# Editing an antibody against a DUF86 domain-containing protein

The binder covers a largely helical surface of a DUF86 domain-containing protein from Nitrobacteraceae, where the end of the chain lies near an earlier helix. The patch mixes charged, aromatic and aliphatic side chains.

Target sequence: MPGRDRHCRTARSGRCRPHPDGSCAVAVSRRSVLDWLNDIIAWGERLEGHLAGVSYEGFLNDPKTQDAAAKCAEAIGVAANELAKLDPTLEARFPELQLGLAYRARNKLSHGYYMVEQQIVWTTVTISIPQTVAAARRAKYLF

Starting antibody Fv: VH: EVQLQESGPSLVKPSQTLSLTCSVTGDSITSNFWNWIRKFPGNKLEYMGYIFADGLTYYNPSLESRISITRDTSKNQYYLQLNSVTTEDTATYFCARAGPQLKLDYWGQGTTLTVSS VL: QAVVTQESALTTSPGETVTLTCRSSTGAVTTGHGVNWVQEKPDHLFTGLIGGKNNRLPGVPARFSGSLIGDKAALTITGAQTEDEAIYFCALRHKTQWVFGGGTKLTVL

Modelled complex:
Amino acid sequence: MPGRDRHCRTARSGRCRPHPDGSCAVAVSRRSVLDWLNDIIAWGERLEGHLAGVSYEGFLNDPKTQDAAAKCAEAIGVAANELAKLDPTLEARFPELQLGLAYRARNKLSHGYYMVEQQIVWTTVTISIPQTVAAARRAKYLF
Amino acid sequence: EVQLQESGPSLVKPSQTLSLTCSVTGDSITSNFWNWIRKFPGNKLEYMGYIFADGLTYYNPSLESRISITRDTSKNQYYLQLNSVTTEDTATYFCARAGPQLKLDYWGQGTTLTVSS
Amino acid sequence: QAVVTQESALTTSPGETVTLTCRSSTGAVTTGHGVNWVQEKPDHLFTGLIGGKNNRLPGVPARFSGSLIGDKAALTITGAQTEDEAIYFCALRHKTQWVFGGGTKLTVL
Repeated sequence: MPGRDRHCRTARSGRCRPHPDGSCAVAVSRRSVLDWLNDIIAWGERLEGHLAGVSYEGFLNDPKTQDAAAKCAEAIGVAANELAKLDPTLEARFPELQLGLAYRARNKLSHGYYMVEQQIVWTTVTISIPQTVAAARRAKYLF
Repeated sequence: EVQLQESGPSLVKPSQTLSLTCSVTGDSITSNFWNWIRKFPGNKLEYMGYIFADGLTYYNPSLESRISITRDTSKNQYYLQLNSVTTEDTATYFCARAGPQLKLDYWGQGTTLTVSS
Repeated sequence: QAVVTQESALTTSPGETVTLTCRSSTGAVTTGHGVNWVQEKPDHLFTGLIGGKNNRLPGVPARFSGSLIGDKAALTITGAQTEDEAIYFCALRHKTQWVFGGGTKLTVL
């Protein structure tokens, strides 16, 4: 969805865009690299909260925590993909971001997390995603 | 005003461990990047590593087997440890902050360390 | 491993404009490299001059400016003064660490 015209909320599509809030980037097609980094961090912190004090065995027996962790990882994967599209050079400059890996993890969670997927999900949410979140905190210093 | 001050011994024997302290005032070490940099005789600067606001570290690969950077947030200090030193580690050691936009904005005055038998 | 290259020495005169350059072996220098310029005067006196795009640190004279020229970072001193005689280092962030250039000794005669 391309950026909007220049008037913010002219009736319903102005160029004056104080903050992004619509679905298809209505008057705001312009989430910044920093906005996406902040999203990764915010979802990552929520994930950390959901997993606080949770063992692997506890995770396996708790569909509520499984769903919450999966949601956070999916949101991070979406943000990672959008970030990679917005700045295609960022991951090369900051390889620990692992944007492609985070997006592929999201795709796995969306298409089938059956059978042995729980061990992969656990590794993703306890190791891989936290690495991306920590790297996002550092990458903000580019801006 | 942010200020950094290095402290530690001026002389260490080969094979021993170098330990330095950076004391920080005017900023919290729980924000920004906190770096160690050394300058060799002959004007070469070497970046050694950092500890970031969240406590995670990065080390120059050439030093990775010997270096450790730690901190004490209650004292607002961070530390350099370099194991198994040789005379090639003789240098002036600096602590420095990297803030937003990765500016190496505040530097300590440096402390000269000689490795000699 | 990235190599950052600077002129080893430059000579200028008071009032002249001089430009120091900083090149990376890995390609064009961009704002994502967090370009830093620092000045060293006798007795290990390091002073940050410029970081990021062209952000002078507090107290740095306006005659110092940073830019990107072609594939290189540049430090320009407009109207050099005798006290500007020093060694100037650039630092680029490559991947996760700062890589320093070899330094340029600026002589002001």

Numbering runs sequentially along each chain. All structures and binding outcomes here are computed, not measured. Each trial edits the best design so far, the incumbent, and is compared with it.

## Trial 1: heavy-chain asparagine 32 to tryptophan, light-chain threonine 96 to lysine

Heavy-chain Asn32, in CDR-H1, hydrogen-bonds to target Tyr141 through backbone and side chain, while light-chain Thr96 grazes target Glu96. Predicted binding is far weaker, and no reliable pose emerges. Tryptophan may be too bulky for asparagine's polar role, though the lysine could also contribute.

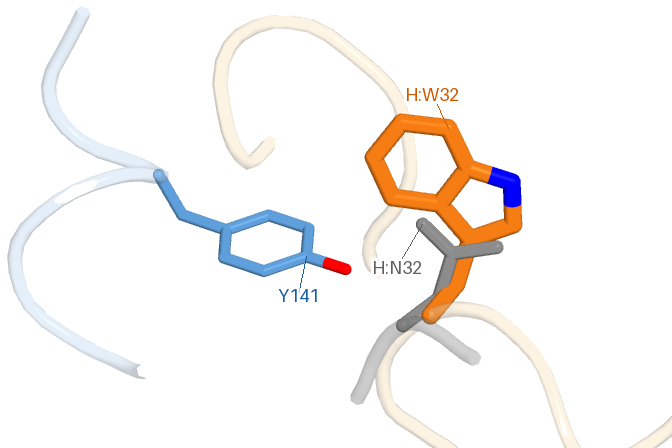
Heavy-chain asparagine 32 to tryptophan is overlaid on the earlier pose beside target Tyr141, with the old side chain gray, the new orange and the target blue. The close-ups each come from a single predicted structure, whose polar contacts are dashed; some don't hold up in repeat predictions, and the text doesn't count them.

## Trial 2: heavy-chain phenylalanine 33 to tyrosine and tyrosine 50 to lysine

Phe33 packs against target Arg138 and Tyr141, and Tyr50, in CDR-H2, against Arg138. The variant ranks far worse and cannot be placed with confidence. Lysine may repel the arginine, or the added hydroxyl may fit poorly.

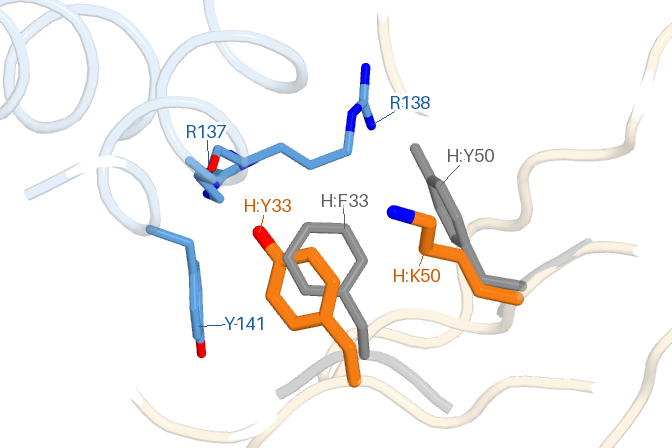
Heavy-chain phenylalanine 33 to tyrosine and tyrosine 50 to lysine are overlaid on the earlier pose near target Arg137, Arg138 and Tyr141.

## Trial 3: heavy-chain tyrosine 50 to leucine and leucine 102 to histidine

Tyr50 lies against target Arg138. Leu102, in CDR-H3, shares a backbone hydrogen bond with target Tyr141 and packs on it and Leu142. The edits are predicted to diminish binding greatly, leaving the pose uncertain. Losing a ring beside arginine or adding polarity to a hydrophobic contact could each be responsible.

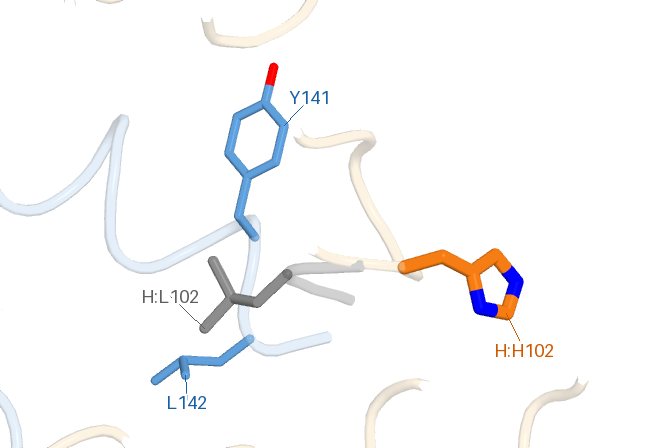
Heavy-chain leucine 102 to histidine is overlaid on the earlier pose near target Tyr141 and Leu142.

## Trial 4: heavy-chain asparagine 32 to valine, light-chain threonine 30 to isoleucine

Asn32 hydrogen-bonds to target Tyr141, whereas Thr30 has no steady target contact. The variant ranks far worse, with no dependable pose. Valine's side chain cannot hydrogen-bond, making it the likelier cause.

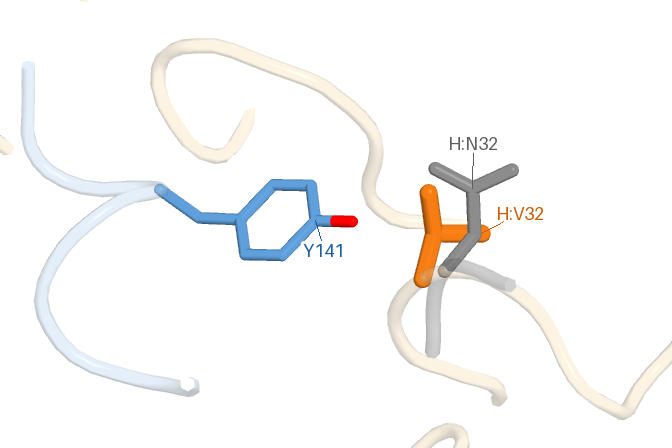
Heavy-chain asparagine 32 to valine appears with target Tyr141.

## Trial 5: heavy-chain serine 31 to valine and proline 100 to phenylalanine

Both original residues only brush target Tyr141. The modelled interface deteriorates. Val31 remains peripheral, while Phe100 and heavy-chain Asn32 now pack on Tyr141. Heavy-chain Leu56 replaces Tyr50 against target Arg138. The added packing does not explain the decline; perhaps proline helps shape CDR-H3.

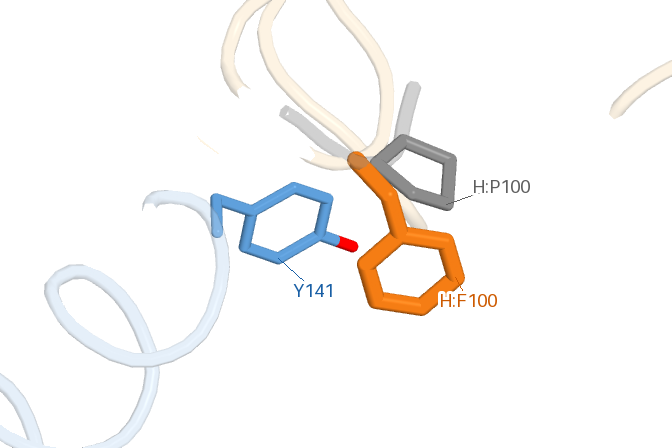
Heavy-chain proline 100 to phenylalanine appears with target Tyr141.

## Trial 6: heavy-chain asparagine 32 to serine and tyrosine 50 to threonine

Asn32 bonds to target Tyr141, and Tyr50 rests on target Arg138. This variant is expected to be a much weaker binder, and its placement is unresolved. Serine may be too short to reproduce asparagine's bonding, and threonine lacks tyrosine's broad face.

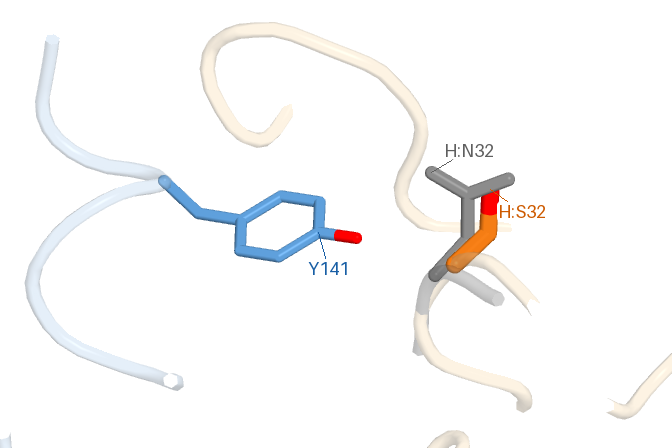
Heavy-chain asparagine 32 to serine is overlaid on the earlier pose beside target Tyr141.

## Trial 7: heavy-chain leucine 56 to phenylalanine, light-chain glycine 32 to leucine

Leu56, in CDR-H2, skims target Ala134 and Arg138, while Gly32, in CDR-L1, skims target Arg93. Predicted binding is stronger, and both edits enter the incumbent.

Phe56 packs on target Glu96 and Arg138, and Leu32 on target Thr89 and Arg93. Heavy-chain Asn32 gains packing on target Tyr141, although heavy-chain Tyr50, Phe52 and Leu102 lose theirs on target Arg138, Arg137 and Leu142, respectively. An aromatic face suits arginine's flat, charged tip, but either edit could supply the gain.

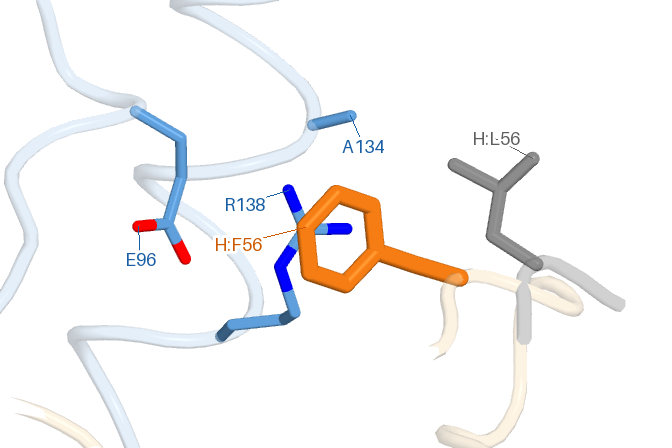
Heavy-chain leucine 56 to phenylalanine appears with target Glu96, Ala134 and Arg138.

## Trial 8: heavy-chain asparagine 32 to phenylalanine and glycine 99 to asparagine

Asn32 now both bonds to and packs on target Tyr141, which Gly99 touches lightly. The variant ranks far worse and yields no trustworthy pose. Phenylalanine removes a polar side chain, and replacing glycine may crowd CDR-H3.

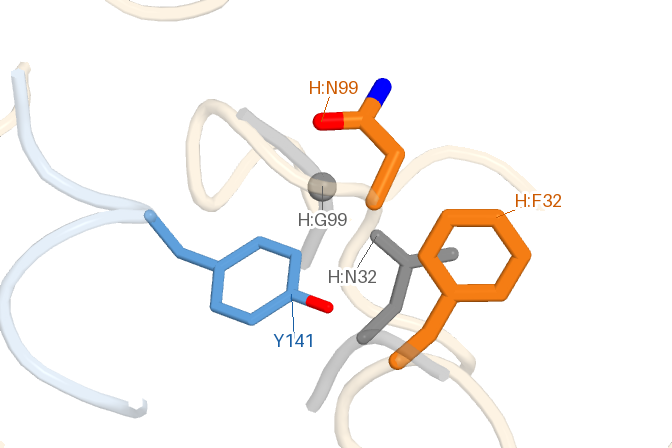
Heavy-chain asparagine 32 to phenylalanine and glycine 99 to asparagine appear with target Tyr141.

## Trial 9: heavy-chain phenylalanine 33 to glutamate, light-chain leucine 32 to glycine

Phe33 packs on target Arg138 and Tyr141, and Leu32 on target Thr89 and Arg93. The modelled interface deteriorates sharply. Glu33 holds no steady contact, despite the nearby arginine. Gly32 makes a backbone hydrogen bond to Arg93, and heavy-chain Leu102 regains target Leu142, but these apparently cannot offset the lost packing.

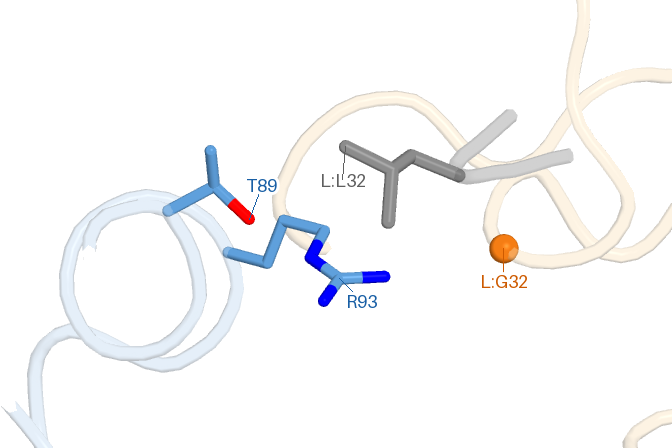
Light-chain leucine 32 to glycine appears with target Thr89 and Arg93.

## Trial 10: heavy-chain phenylalanine 33 to glutamate and glutamine 101 to glycine

Phe33 contacts target Arg138 and Tyr141. Gln101 hydrogen-bonds to the backbones of target Tyr141 and Phe143 and packs on the latter. Predicted binding is much weaker, with no settled pose. Glu33 again accompanies a large decline, and glycine may also loosen the loop's hold on the target's terminus.

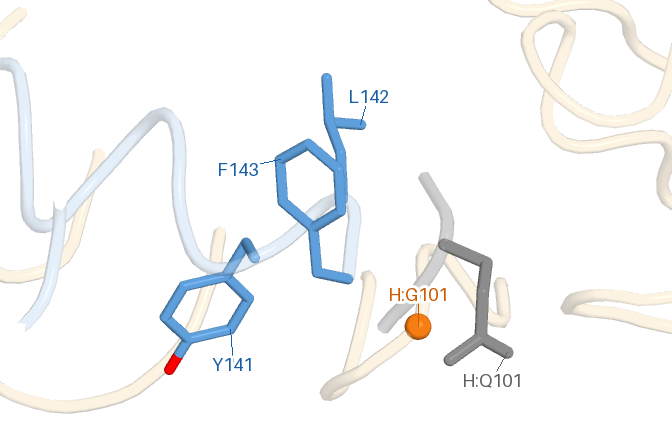
Heavy-chain glutamine 101 to glycine appears with target Tyr141, Leu142 and Phe143.

## Trial 11: heavy-chain asparagine 32 to aspartate and glycine 99 to aspartate

Both positions adjoin target Tyr141, Asn32 closely and Gly99 marginally. The variant ranks far worse, and its pose is unreliable. Aspartate keeps asparagine's shape but loses its side-chain hydrogen-bond donor, and burying negative charges around the ring may be costly.

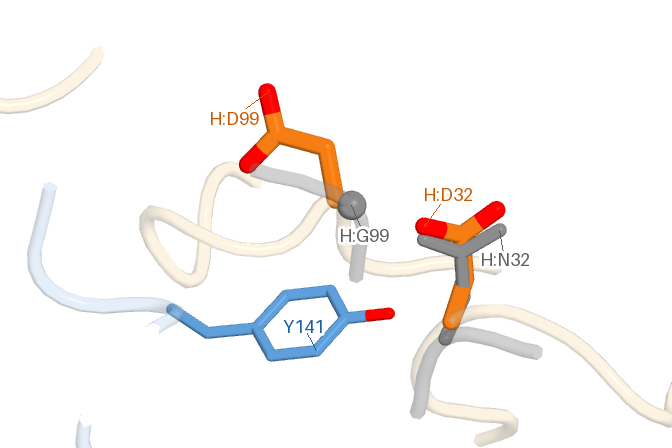
Heavy-chain asparagine 32 to aspartate and glycine 99 to aspartate are overlaid on the earlier pose beside target Tyr141.

## Trial 12: heavy-chain alanine 98 to serine, light-chain leucine 32 to glycine

Ala98, in CDR-H3, has no steady target contact, while Leu32 packs on target Thr89 and Arg93. The pair is predicted to boost binding and is carried forward.

Ser98 just reaches target Tyr141, and Gly32 grazes Arg93, contacts too faint to explain the gain. Leu32 nevertheless looks dispensable, which points toward Phe56 for the gain in trial 7 and Glu33 for the loss in trial 9.

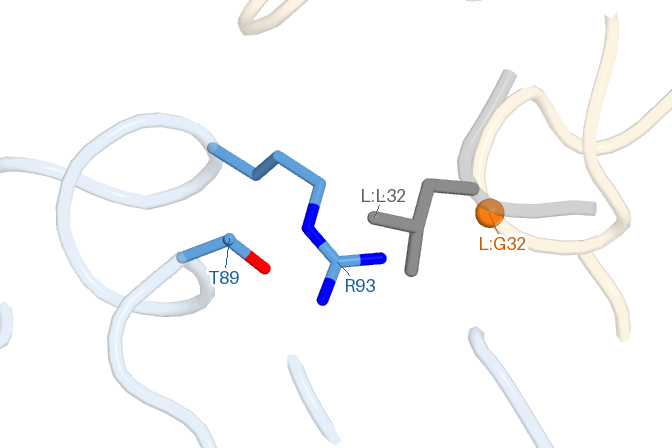
Light-chain leucine 32 to glycine appears with target Thr89 and Arg93.

## Trial 13: light-chain glycine 34 to leucine and histidine 94 to tyrosine

Neither Gly34, in CDR-L1, nor His94, in CDR-L3, steadily touches the target. The modelled interface improves, and both edits join the incumbent. Leu34 packs on target Leu142, while Tyr94 still makes no steady contact. The new hydrophobic pairing is the plausible cause, although tyrosine could act indirectly.

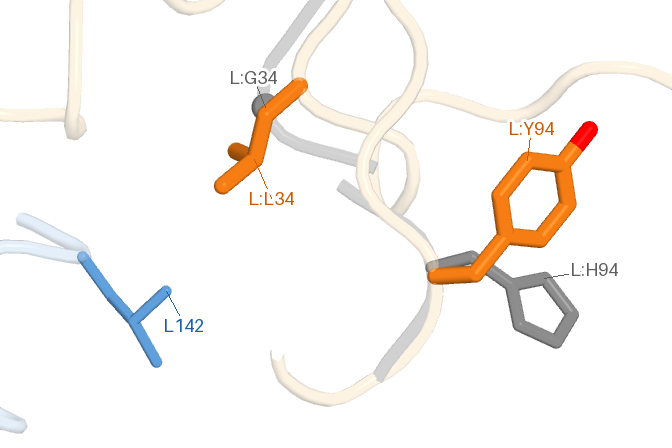
Light-chain glycine 34 to leucine and histidine 94 to tyrosine appear with target Leu142.

## Trial 14: heavy-chain phenylalanine 56 to alanine and leucine 104 to isoleucine

Phe56 packs on target Glu96 and Arg138; Leu104 has no steady contact. The variant is expected to be a far weaker binder. Ala56 scarcely reaches Arg138, and Ile104 stays off the target. Heavy-chain Asn32 and light-chain Lys95 and Thr96 lose packing on target Tyr141, Ala92 and Pro95, respectively, suggesting that the ring steadies the wider interface.

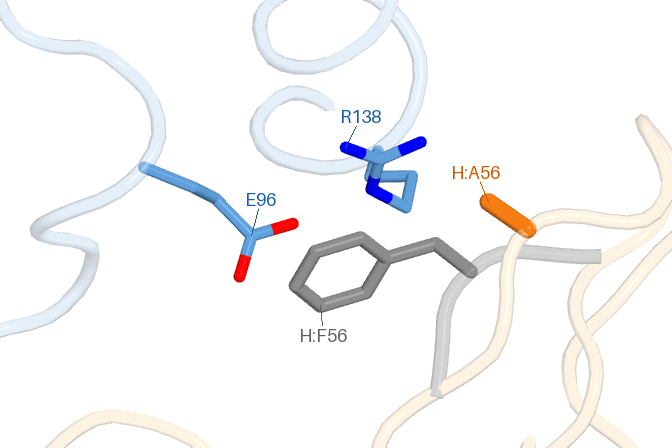
Heavy-chain phenylalanine 56 to alanine appears with target Glu96 and Arg138.

## Trial 15: heavy-chain phenylalanine 56 to serine, light-chain lysine 95 to isoleucine

Phe56 spans target Glu96 and Arg138, and Lys95 packs on target Ala92. The variant ranks far worse. Ser56 hydrogen-bonds to Arg138, Ile95 takes over target Pro95 from light-chain Thr96, and heavy-chain Phe52 regains target Arg137. A hydrogen bond seems a poor substitute for the ring, though isoleucine may share the cost.

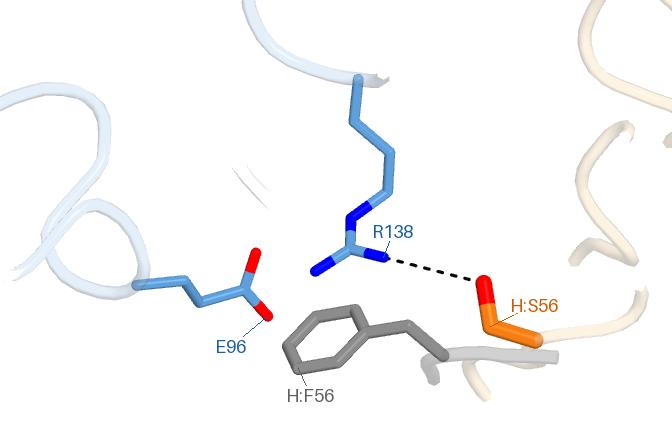
Heavy-chain phenylalanine 56 to serine appears with target Glu96 and Arg138.

## Trial 16: heavy-chain phenylalanine 56 to alanine and proline 100 to glutamate

Phe56 lies against target Glu96 and Arg138, while Pro100 brushes target Tyr141. Predicted binding is far weaker. Ala56 only skims Arg138, Glu100 stays marginal, and light-chain Lys95 and Thr96 again lose their packing on target Ala92 and Pro95. Similar declines with different partner edits implicate the missing ring.

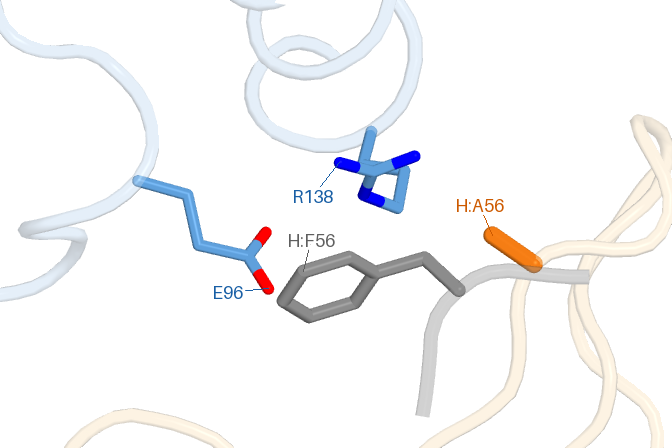
Heavy-chain phenylalanine 56 to alanine appears with target Glu96 and Arg138.

## The resulting design

The best design comes from trial 13. It carries heavy-chain leucine 56 to phenylalanine and alanine 98 to serine, with light-chain glycine 34 to leucine and histidine 94 to tyrosine. It ranks far better than the start, and its interface is predicted with confidence.

Final sequences: VH: EVQLQESGPSLVKPSQTLSLTCSVTGDSITSNFWNWIRKFPGNKLEYMGYIFADGFTYYNPSLESRISITRDTSKNQYYLQLNSVTTEDTATYFCARSGPQLKLDYWGQGTTLTVSS VL: QAVVTQESALTTSPGETVTLTCRSSTGAVTTGHLVNWVQEKPDHLFTGLIGGKNNRLPGVPARFSGSLIGDKAALTITGAQTEDEAIYFCALRYKTQWVFGGGTKLTVL

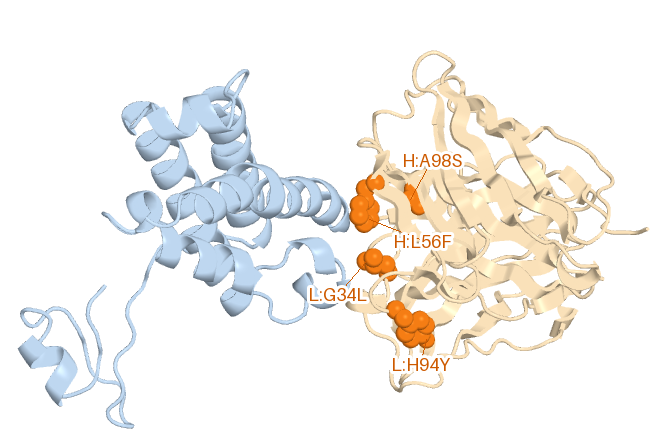
The whole final complex shows the target in pale blue, the binder in pale orange and side chains that differ from the start as orange spheres.

## What this target wants from a binder

The predictions favor enclosing target Tyr141 with a neutral amide at heavy-chain Asn32, rings at Phe33 and Phe52, and backbone hydrogen bonds from Gln101 and Leu102. Gln101 also packs on target Phe143.

At target Arg138, they favor the aromatic faces of heavy-chain Phe33, Phe52 and Phe56, alongside a salt bridge from Asp54. Light-chain Leu34 offers a hydrophobic partner to target Leu142, while light-chain Lys95 and Thr96 cover target Ala92, Arg93 and Pro95.

On the heavy chain, the predictions discourage replacing Asn32, Tyr50 or Pro100, putting glutamate at position 33, or shrinking Phe56. Because edits came in pairs, these warnings are inferences, firmest where a decline recurs with different partners.